# Reading a nanobody's interface with a Thermosipho cupin

The target is a cupin from the bacterium Thermosipho, a member of a family built around a small beta barrel. The sequence used may represent one domain of the protein.

Target sequence: MNNKYSYRNNKPVLDKEGIIGTRFFENKKIQIVHISIAPFYELKAHRSDVDALLYVLSGTVEVEIGNEVLKLEKDELVEFPKDVLHSVKNIGEKEAKVLVMKILG

The binder is a 118-residue nanobody, with this starting sequence: ELQLVESGGGLVQAGGSLTVSCAASGFTLSSYITHWSRQAPGKERELVATITKSGKTRYADTVKGRFTISRDNAKNTLYLQMNSLKPEDTAMYYCARLRLGPNADTYWGQGTQVTVSG

In silico complex, binder last:
Amino acid sequence: MNNKYSYRNNKPVLDKEGIIGTRFFENKKIQIVHISIAPFYELKAHRSDVDALLYVLSGTVEVEIGNEVLKLEKDELVEFPKDVLHSVKNIGEKEAKVLVMKILG
Amino acid sequence: ELQLVESGGGLVQAGGSLTVSCAASGFTLSSYITHWSRQAPGKERELVATITKSGKTRYADTVKGRFTISRDNAKNTLYLQMNSLKPEDTAMYYCARLRLGPNADTYWGQGTQVTVSG
């Protein structure tokens, strides 16, 4: 069993101009996706059927969760509650990198 | 090697127009997401406009309807046409090349000064 995981070794599950999402860890309890977001681009509003966490690795993002709007920078984290509409927008001038961690069990 | 050289800045009266350009060498502009940013004295640098590989454009709210980003692939040059200029648009204007993913980086030009006088 390999104990090291890197998004650099995985094929993206989302690869569009301005956004690259790469799932690089998943077991019965958690799924982790690395997401690169270009300036002015966003992960459009959607809901998840599981709770998730968003952690900012670099850059600055604006997050909408229900009716709340939050600005997050490096090393800040927010919860995306199950079934609550949320979106993530890069409001900085450089690539933003975030981890999305879905809590499966 | 890699270069981004901005030019065309200068002094312009409020209400006027100006086009700044960014000549790229060492890479093909249309193979990357590129953008213009600006920095006024004592302020943080702010994103102005982006253009994607396929030519899709996006703008900061403060410049929408007044500024246009475009690209000339034959000249490998990025442009920012600025109309209805305001004193608040006074800043150093930078072009940049962006890569995402495992080899991510941002490469910046040295900037060109735009000064808008009332």
């Amino acid at each position: 069993m390999n104990n090291k995981y890197s998004y650099r070794n995985n094929k993206p599950v989302l690869d569009k101009e301005g956004i690259i999402g790469t799932r690089f860890f998943e077991n019965k309890k958690i799924q982790i996706v690395h997401i690169s977001i270009a300036p002015f681009y966003e992960l459009k509003a959607h809901r998840s059927d599981v709770d998730a966490l968003l952690y900012v690795l670099s850059g600055t993002v604006e997050v909408e969760i229900g009716n709340e709007v939050l600005k997050l920078e490096k090393d800040e984290l927010v919860e995306f509650p199950k079934d609550v509409l949320h979106s993530v927008k890069n409001i900085g001038e450089k690539e933003a990198k975030v981890l999305v961690m879905k809590i499966l069990g | 090697e890699l270069q981004l050289v901005e030019s065309g800045g200068g002094l312009v009266q409020a209400g006027g127009s100006l086009t700044v350009s960014c000549a790229a060498s060492g890479f093909t502009l249309s193979s990357y997401i590129t953008h213009w940013s600006r920095q006024a004295p004592g302020k943080e640098r702010e994103l102005v406009a982006t253009i994607t590989k396929s030519g899709k454009t996006r703008y900061a709210d403060t410049v929408k309807g007044r500024f246009t980003i475009s690209r000339d692939n034959a000249k490998n040059t990025l442009y920012l046409q600025m109309n209805s200029l305001k004193p608040e648009d006074t800043a150093m204007y930078y072009c940049a090349r962006l890569r995402l993913g495992p080899n991510a980086d941002t490469y910046w030009g040295q900037g060109t000064q735009v000064t808008v006088s009332g």

Numbering runs sequentially along each chain and follows no antibody scheme. The target's site combines strand residues, including Ile19, Ile20, Ser36, Phe40 and Tyr41, with loops carrying Gly18, Ala38, Pro39 and the acidic Glu17, Glu93 and Glu95. The nanobody meets it with framework residues and its three binding loops, CDR1, CDR2 and CDR3.

All structures and binding effects here are computed predictions, with no experimental measurements behind them. Every change is made in the nanobody, and each mutant is compared with the parent sequence, meaning the best design up to that point.

## 1. Positions 52, 101 and 104

What follows from changing threonine 52 to phenylalanine, glycine 101 to methionine and alanine 104 to glutamate?

Predicted affinity is far lower. In the parent sequence, Thr52 hydrogen-bonds to target Glu17, and the Gly101 backbone to target Glu95. The mutant cannot be placed reliably, but a lost hydroxyl, added bulk and a negative charge near target Glu95 are all plausible costs.

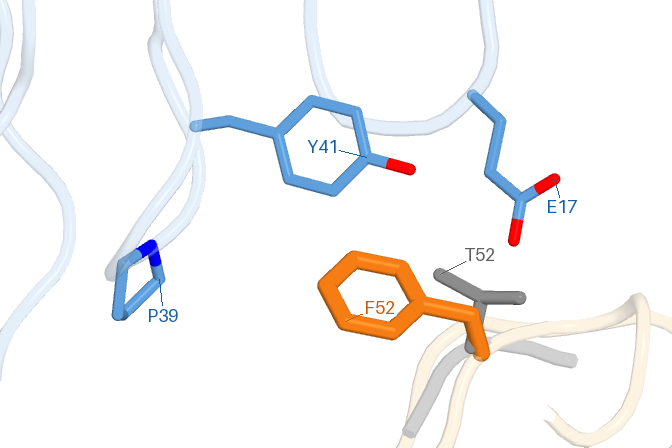
Threonine 52 to phenylalanine, with the old side chain gray, the new one orange, and target Glu17, Pro39 and Tyr41 blue. Only one of the repeated predictions is pictured each time, with dashes for its possible hydrogen bonds; the text goes by what most predictions agree on, which may be fewer bonds.

## 2. Positions 54, 99 and 103

How does the nanobody fare on changing serine 54 to aspartate, arginine 99 to tryptophan and asparagine 103 to aspartate?

It is far inferior by the score. Ser54 originally hydrogen-bonds to target Glu17, while Arg99 and Asn103 only graze the target. No dependable complex emerges. All three changes make the nanobody more negative, which probably suits this acidic site poorly.

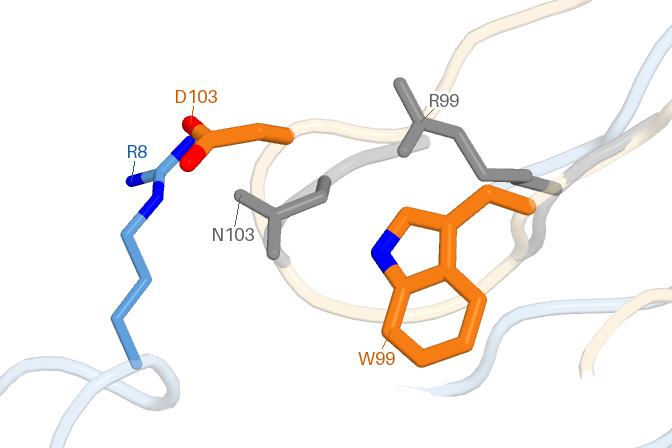
Arginine 99 to tryptophan and asparagine 103 to aspartate, with target Arg8.

## 3. Positions 98 and 100

What is the effect of changing leucine 98 to tryptophan and leucine 100 to phenylalanine?

The pair is predicted to weaken binding. These CDR3 leucines both lie against target Ala38 and Glu95, with Leu98 also reaching target Pro39 and Leu100 reaching target Gly18 and Ile20. The mutant's placement is uncertain, but one or both aromatic rings may be too large for this surface.

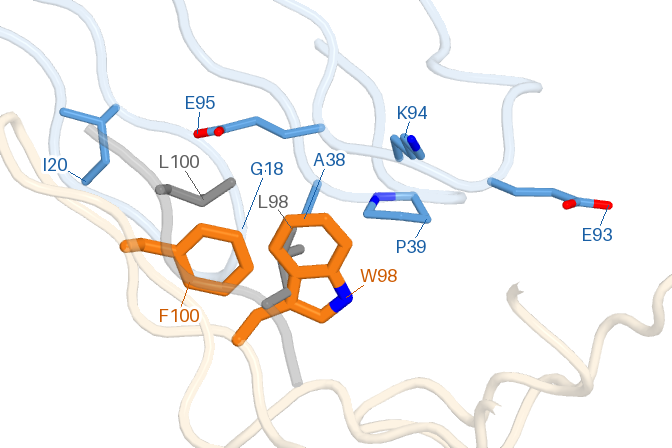
Leucine 98 to tryptophan and leucine 100 to phenylalanine, near target Ile20, Ala38, Pro39 and Glu95.

## 4. Positions 101, 102 and 104

What happens on changing glycine 101 to serine, proline 102 to lysine and alanine 104 to asparagine?

The mutant is less likely to bind, by the model. The parent sequence makes backbone hydrogen bonds from Gly101 to target Glu95 and from Pro102 to target Arg8. The new contacts are unresolved. Glycine permits unusual turns and proline restricts the backbone, so replacing them may reshape CDR3.

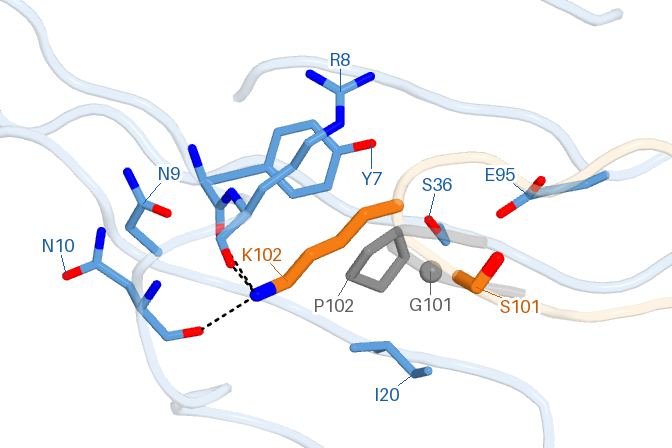
Glycine 101 to serine and proline 102 to lysine, with target Tyr7, Arg8 and Glu95.

## 5. Positions 52 and 58

Which way does the prediction move on changing threonine 52 to asparagine and arginine 58 to methionine?

Predicted affinity is higher, and this mutant becomes the parent sequence. Asn52 keeps a hydrogen bond to target Glu17 and also bonds to target Tyr41. Met58 rests against target Phe40 and Tyr41 as arginine does, but offers the rings an uncharged surface. Nearby, bonding to target Glu17 passes from binder Ser54 to the Lys53 backbone. Either change could supply the gain.

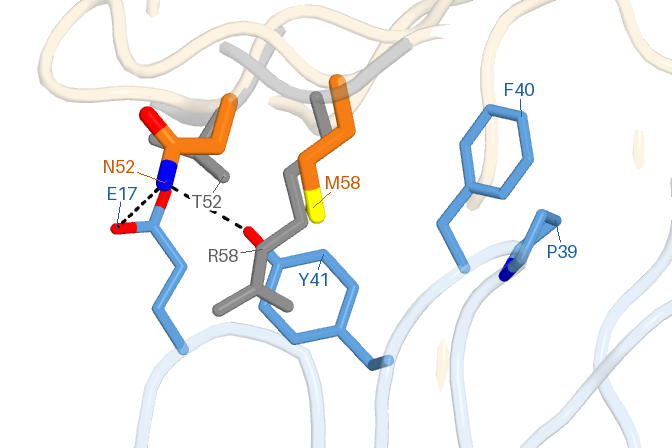
Threonine 52 to asparagine and arginine 58 to methionine, with target Glu17, Phe40 and Tyr41.

## 6. Positions 50 and 58

What comes of changing threonine 50 to methionine and methionine 58 to aspartate?

Binding is predicted to weaken sharply. Both original residues contact target Phe40, and the model finds no convincing arrangement for their replacements. Aspartate would be costly to strip of water beside an aromatic ring, and the longer Met50 may crowd it.

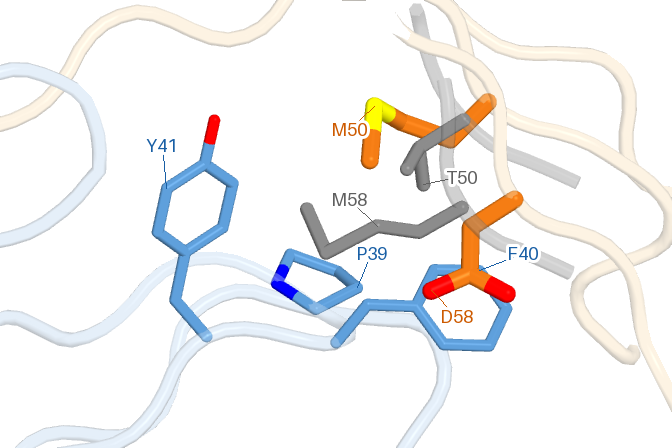
Threonine 50 to methionine and methionine 58 to aspartate, beside target Pro39, Phe40 and Tyr41.

## 7. Positions 52, 58 and 104

How does a mutant compare if it changes asparagine 52 to threonine, methionine 58 to arginine and alanine 104 to serine?

It is about level by the score, so the parent sequence stays. Position 52 loses its hydrogen bond to target Tyr41, and binder Lys53 lets go of target Glu17. However, Ser104 hydrogen-bonds to target Glu95 and Lys97, which alanine only brushes. That may offset the return to the starting CDR2.

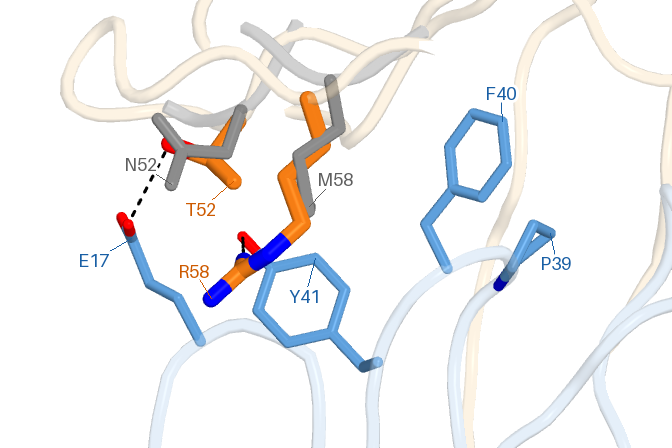
Asparagine 52 to threonine and methionine 58 to arginine, with target Glu17, Phe40 and Tyr41.

## 8. Position 58

What does changing methionine 58 to phenylalanine do on its own?

It makes binding far less likely, by the model. Met58 lies along target Phe40 and Tyr41, whereas the mutant yields no trustworthy complex. A rigid ring may not fit among the present neighbouring residues as flexible methionine does.

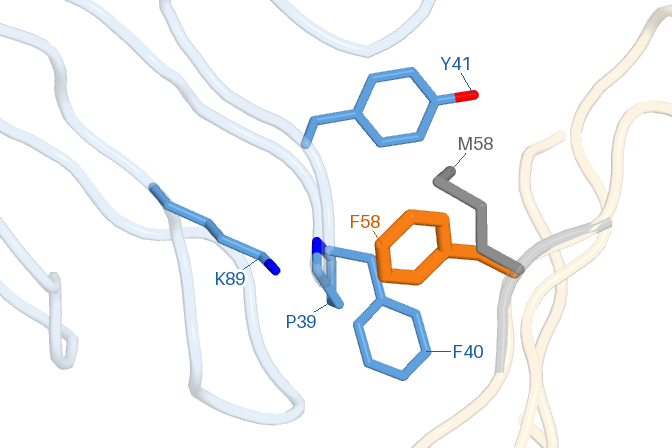
Methionine 58 to phenylalanine, overlaid on the parent sequence's pose, with target Pro39, Phe40, Tyr41 and Lys89.

## 9. Positions 58, 99 and 102

What results from changing methionine 58 to isoleucine, arginine 99 to tyrosine and proline 102 to tryptophan?

The mutant is far inferior by the score. The changes replace residues that meet target Phe40 and Tyr41 (Met58), Tyr7 and Arg8 (Pro102) and, marginally, Glu95 (Arg99). Without a reliable structure, the effects of branching, lost charge and extra bulk cannot be separated.

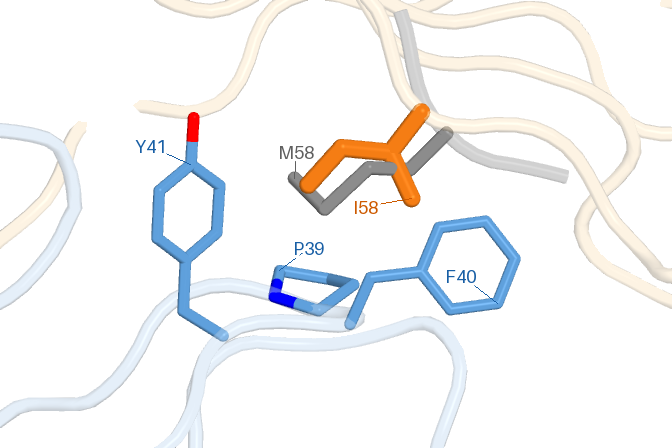
Methionine 58 to isoleucine, beside target Pro39, Phe40 and Tyr41.

## 10. Position 98

How does the design respond to changing leucine 98 to valine?

The change is predicted to strengthen binding and is carried forward. Valine keeps the contact with target Pro39 but gives up target Ala38 and Glu95. Binder Thr50 now also meets target Pro39, while binder Pro102 loses its backbone bond to target Arg8. These contacts do not clearly explain the gain, though a shorter side chain may let the surfaces settle together.

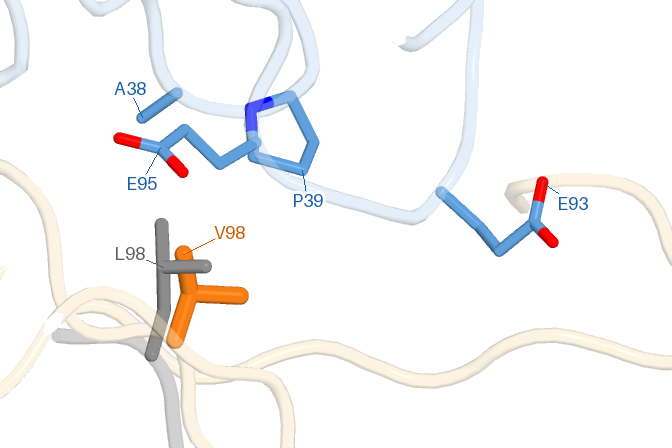
Leucine 98 to valine, with target Ala38, Pro39, Glu93 and Glu95.

## 11. Positions 53, 54 and 101

What is expected from changing lysine 53 to tyrosine, serine 54 to asparagine and glycine 101 to histidine?

Predicted affinity is much lower. In the parent sequence, Lys53 lies against target Glu17 and bonds to it through the backbone, Ser54 is peripheral, and the Gly101 backbone bonds to target Glu95. The mutant's geometry is uncertain. Losing a positive charge or crowding the CDR3 turn could be responsible.

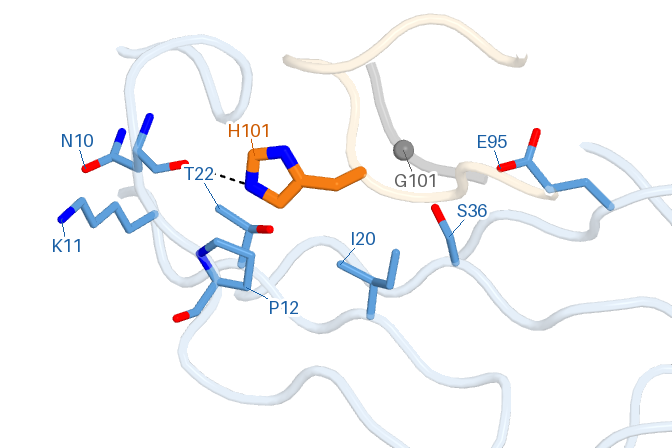
Glycine 101 to histidine, with target residues including Ile20, Ser36 and Glu95.

## 12. Positions 33, 53 and 59

Where does the design stand after changing isoleucine 33 to leucine, lysine 53 to threonine and tyrosine 59 to phenylalanine?

Predicted affinity is essentially unchanged, and the changes are not kept. Leu33 retains target Tyr41 but loses Glu17, to which binder Thr53 adds a hydrogen bond. Position 59 stays at the fringe of target Phe40, and binder Pro102 leaves target Tyr7. Small gains and losses may cancel.

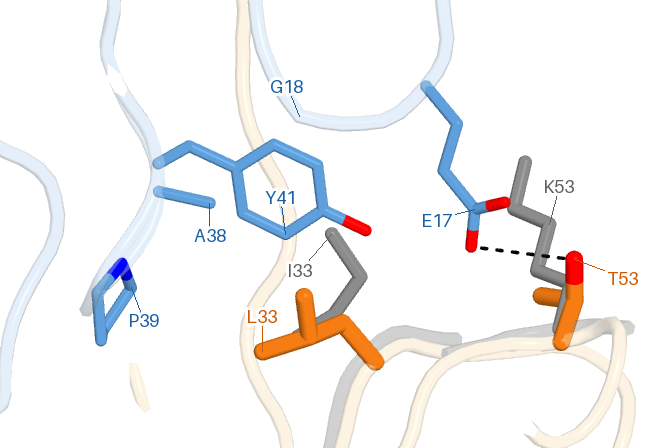
Isoleucine 33 to leucine and lysine 53 to threonine, near target Glu17 and Tyr41.

## 13. Position 102

What happens on changing proline 102 to alanine?

The mutant is about as likely to bind, by the model, and the parent sequence stands. Proline contacts target Tyr7 and Arg8, whereas alanine keeps only the arginine. This suggests that the proline ring contributes little here.

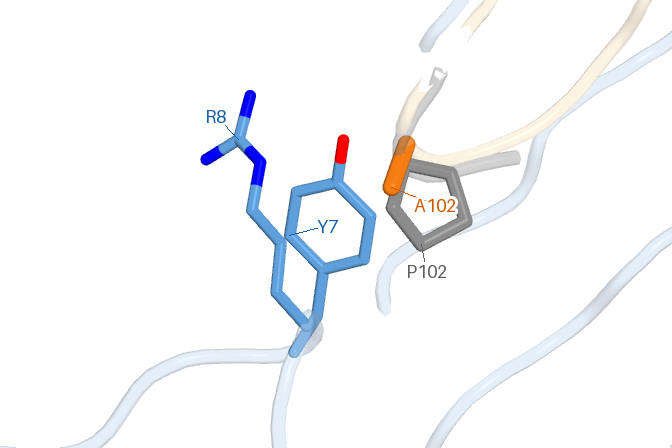
Proline 102 to alanine, beside target Tyr7 and Arg8.

## 14. Position 33

What is the effect of changing isoleucine 33 to phenylalanine in CDR1?

The mutant is inferior by the score. The ring keeps target Tyr41 and trades target Glu17 for Ala38 and Pro39. Binder Pro102 regains its backbone bond to target Arg8, but binder Leu100 loses target Ser36. The larger residue may disturb the seating of CDR3, so reaching more of the target need not help.

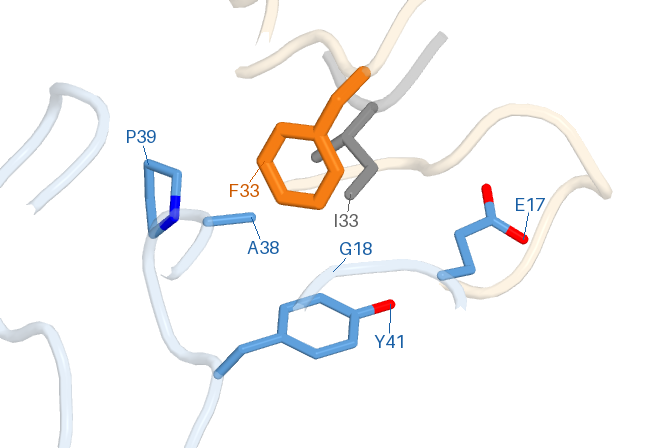
Isoleucine 33 to phenylalanine, with target Glu17, Ala38, Pro39 and Tyr41.

## 15. Positions 52, 58 and 100

What follows from changing asparagine 52 to serine, methionine 58 to phenylalanine and leucine 100 to isoleucine?

The mutant is superior by the score and becomes the parent sequence. Ser52 gives up the hydrogen bonds to target Glu17 and Tyr41, Phe58 sits against target Phe40 and Tyr41, and Ile100 adds target Ile19 to leucine's contacts. Binder Thr50 exchanges packing against target Pro39 for a hydrogen bond to its backbone, and binder Pro102 leaves target Tyr7 and Arg8.

Unlike in mutant 8, Phe58 is accommodated. The small Ser52 may make room, although positions 98 and 100 also differ.

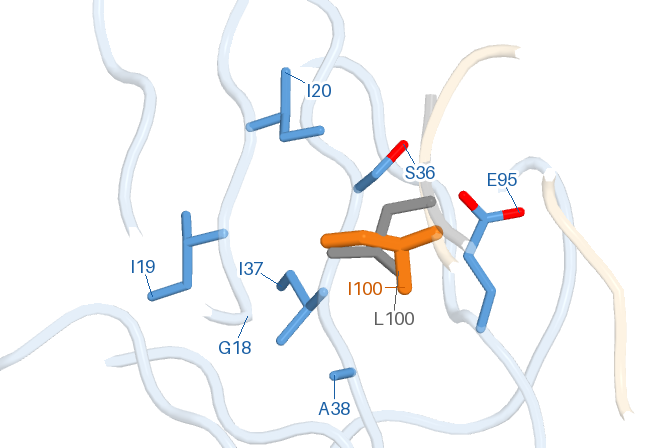
Leucine 100 to isoleucine, with target Gly18, Ile19, Ile20, Ser36, Ala38 and Glu95.

## 16. Positions 59, 98 and 100

How does the nanobody fare on changing tyrosine 59 to phenylalanine, valine 98 to proline and isoleucine 100 to glutamine?

Binding is predicted to weaken greatly, and no credible complex is found. Val98 and Ile100 cover a largely nonpolar target patch that includes Ile20 and Pro39. Proline may distort the loop, and glutamine would put a polar amide on that patch. Phe59, tolerated in mutant 12, is a less likely cause.

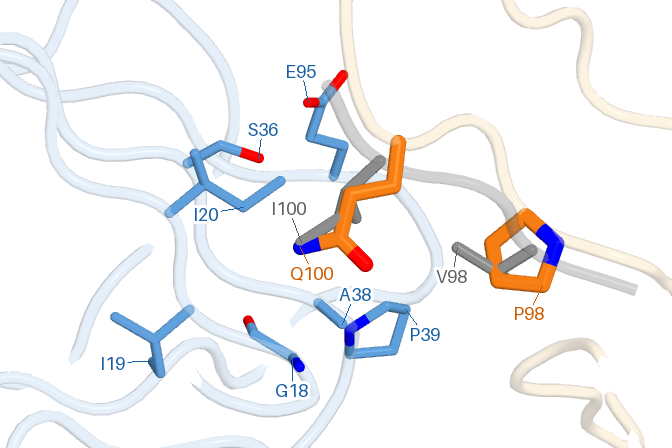
Valine 98 to proline and isoleucine 100 to glutamine, near target Ile20, Ala38 and Pro39.

## 17. Position 52

What does changing serine 52 to threonine do?

Predicted affinity is far lower. Serine only skims target Glu17 and Tyr41, while threonine, a methyl group larger, presses against the tyrosine. That contact alone does not explain the loss. Since Thr52 is tolerated alongside binder Arg58, one inference is that it competes with binder Phe58 for space around target Tyr41, as Asn52 may in mutant 8.

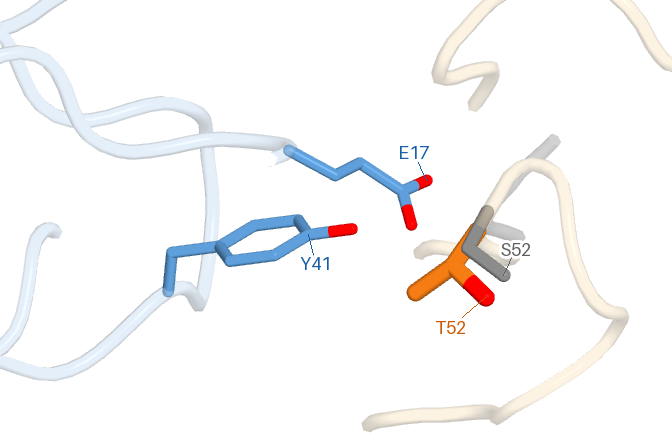
Serine 52 to threonine, with target Glu17 and Tyr41.

## 18. Positions 99 and 100

What comes of changing arginine 99 to histidine and isoleucine 100 to alanine?

The mutant is far less likely to bind, by the model. Ile100 spans target Gly18 to Ile20, Ser36, Ala38 and Glu95, while Arg99 hardly reaches that glutamate. The new contacts are unknown, but alanine is probably too short to cover this surface, and losing arginine's charge may add to the cost.

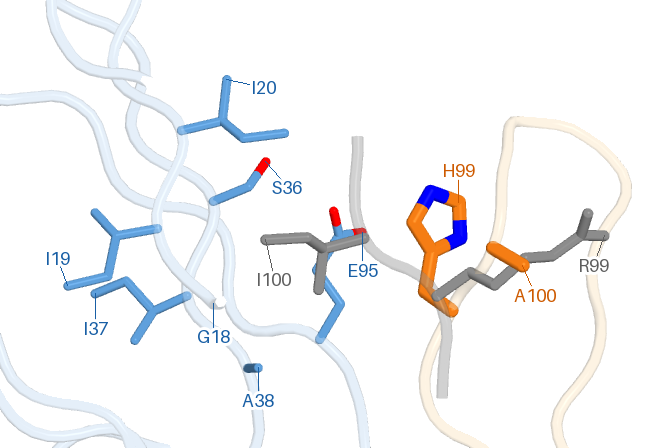
Arginine 99 to histidine and isoleucine 100 to alanine, overlaid on the parent sequence's pose, with target Ile20, Ala38 and Glu95.

## The resulting design and what the target wants

Mutant 15 is the best design overall. Relative to the start, it changes threonine 52 to serine, arginine 58 to phenylalanine, leucine 98 to valine and leucine 100 to isoleucine. It is far superior to the start by the score, although confidence in its predicted interface is only moderate.

Final sequence: ELQLVESGGGLVQAGGSLTVSCAASGFTLSSYITHWSRQAPGKERELVATISKSGKTFYADTVKGRFTISRDNAKNTLYLQMNSLKPEDTAMYYCARVRIGPNADTYWGQGTQVTVSG

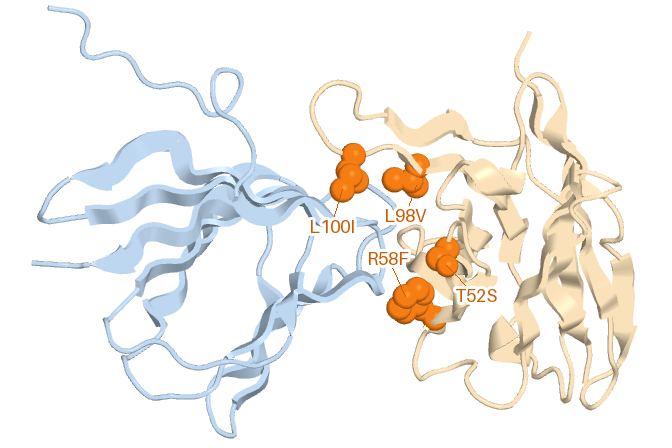
The whole final complex, with the target pale blue, the nanobody pale orange and side chains that differ from the start as orange spheres.

In CDR3, the predictions favor aliphatic side chains: a compact Val98 against target Pro39, and Ile100 across the patch around target Ile20 and Ala38. In CDR2, they favor a nonpolar residue at 58 against target Phe40 and Tyr41, apparently matched to position 52, with methionine accompanying asparagine or, in the best design, phenylalanine accompanying serine.

Hydrogen bonds involving backbone atoms surround this core, linking binder Lys53 to target Glu17, binder Gly101 to target Glu95, binder Thr50 to target Pro39 and binder His35 to target Glu93. The nanobody's Ile33 and its framework residues Leu47 and Trp108 complete the packing.

The predictions disfavor phenylalanine at binder position 33, and threonine at 52 alongside Phe58. Less certainly, because the changes come in groups, they also argue against added negative charge, aromatic rings at 98 and 100, a tiny or polar residue at 100, and replacing Gly101.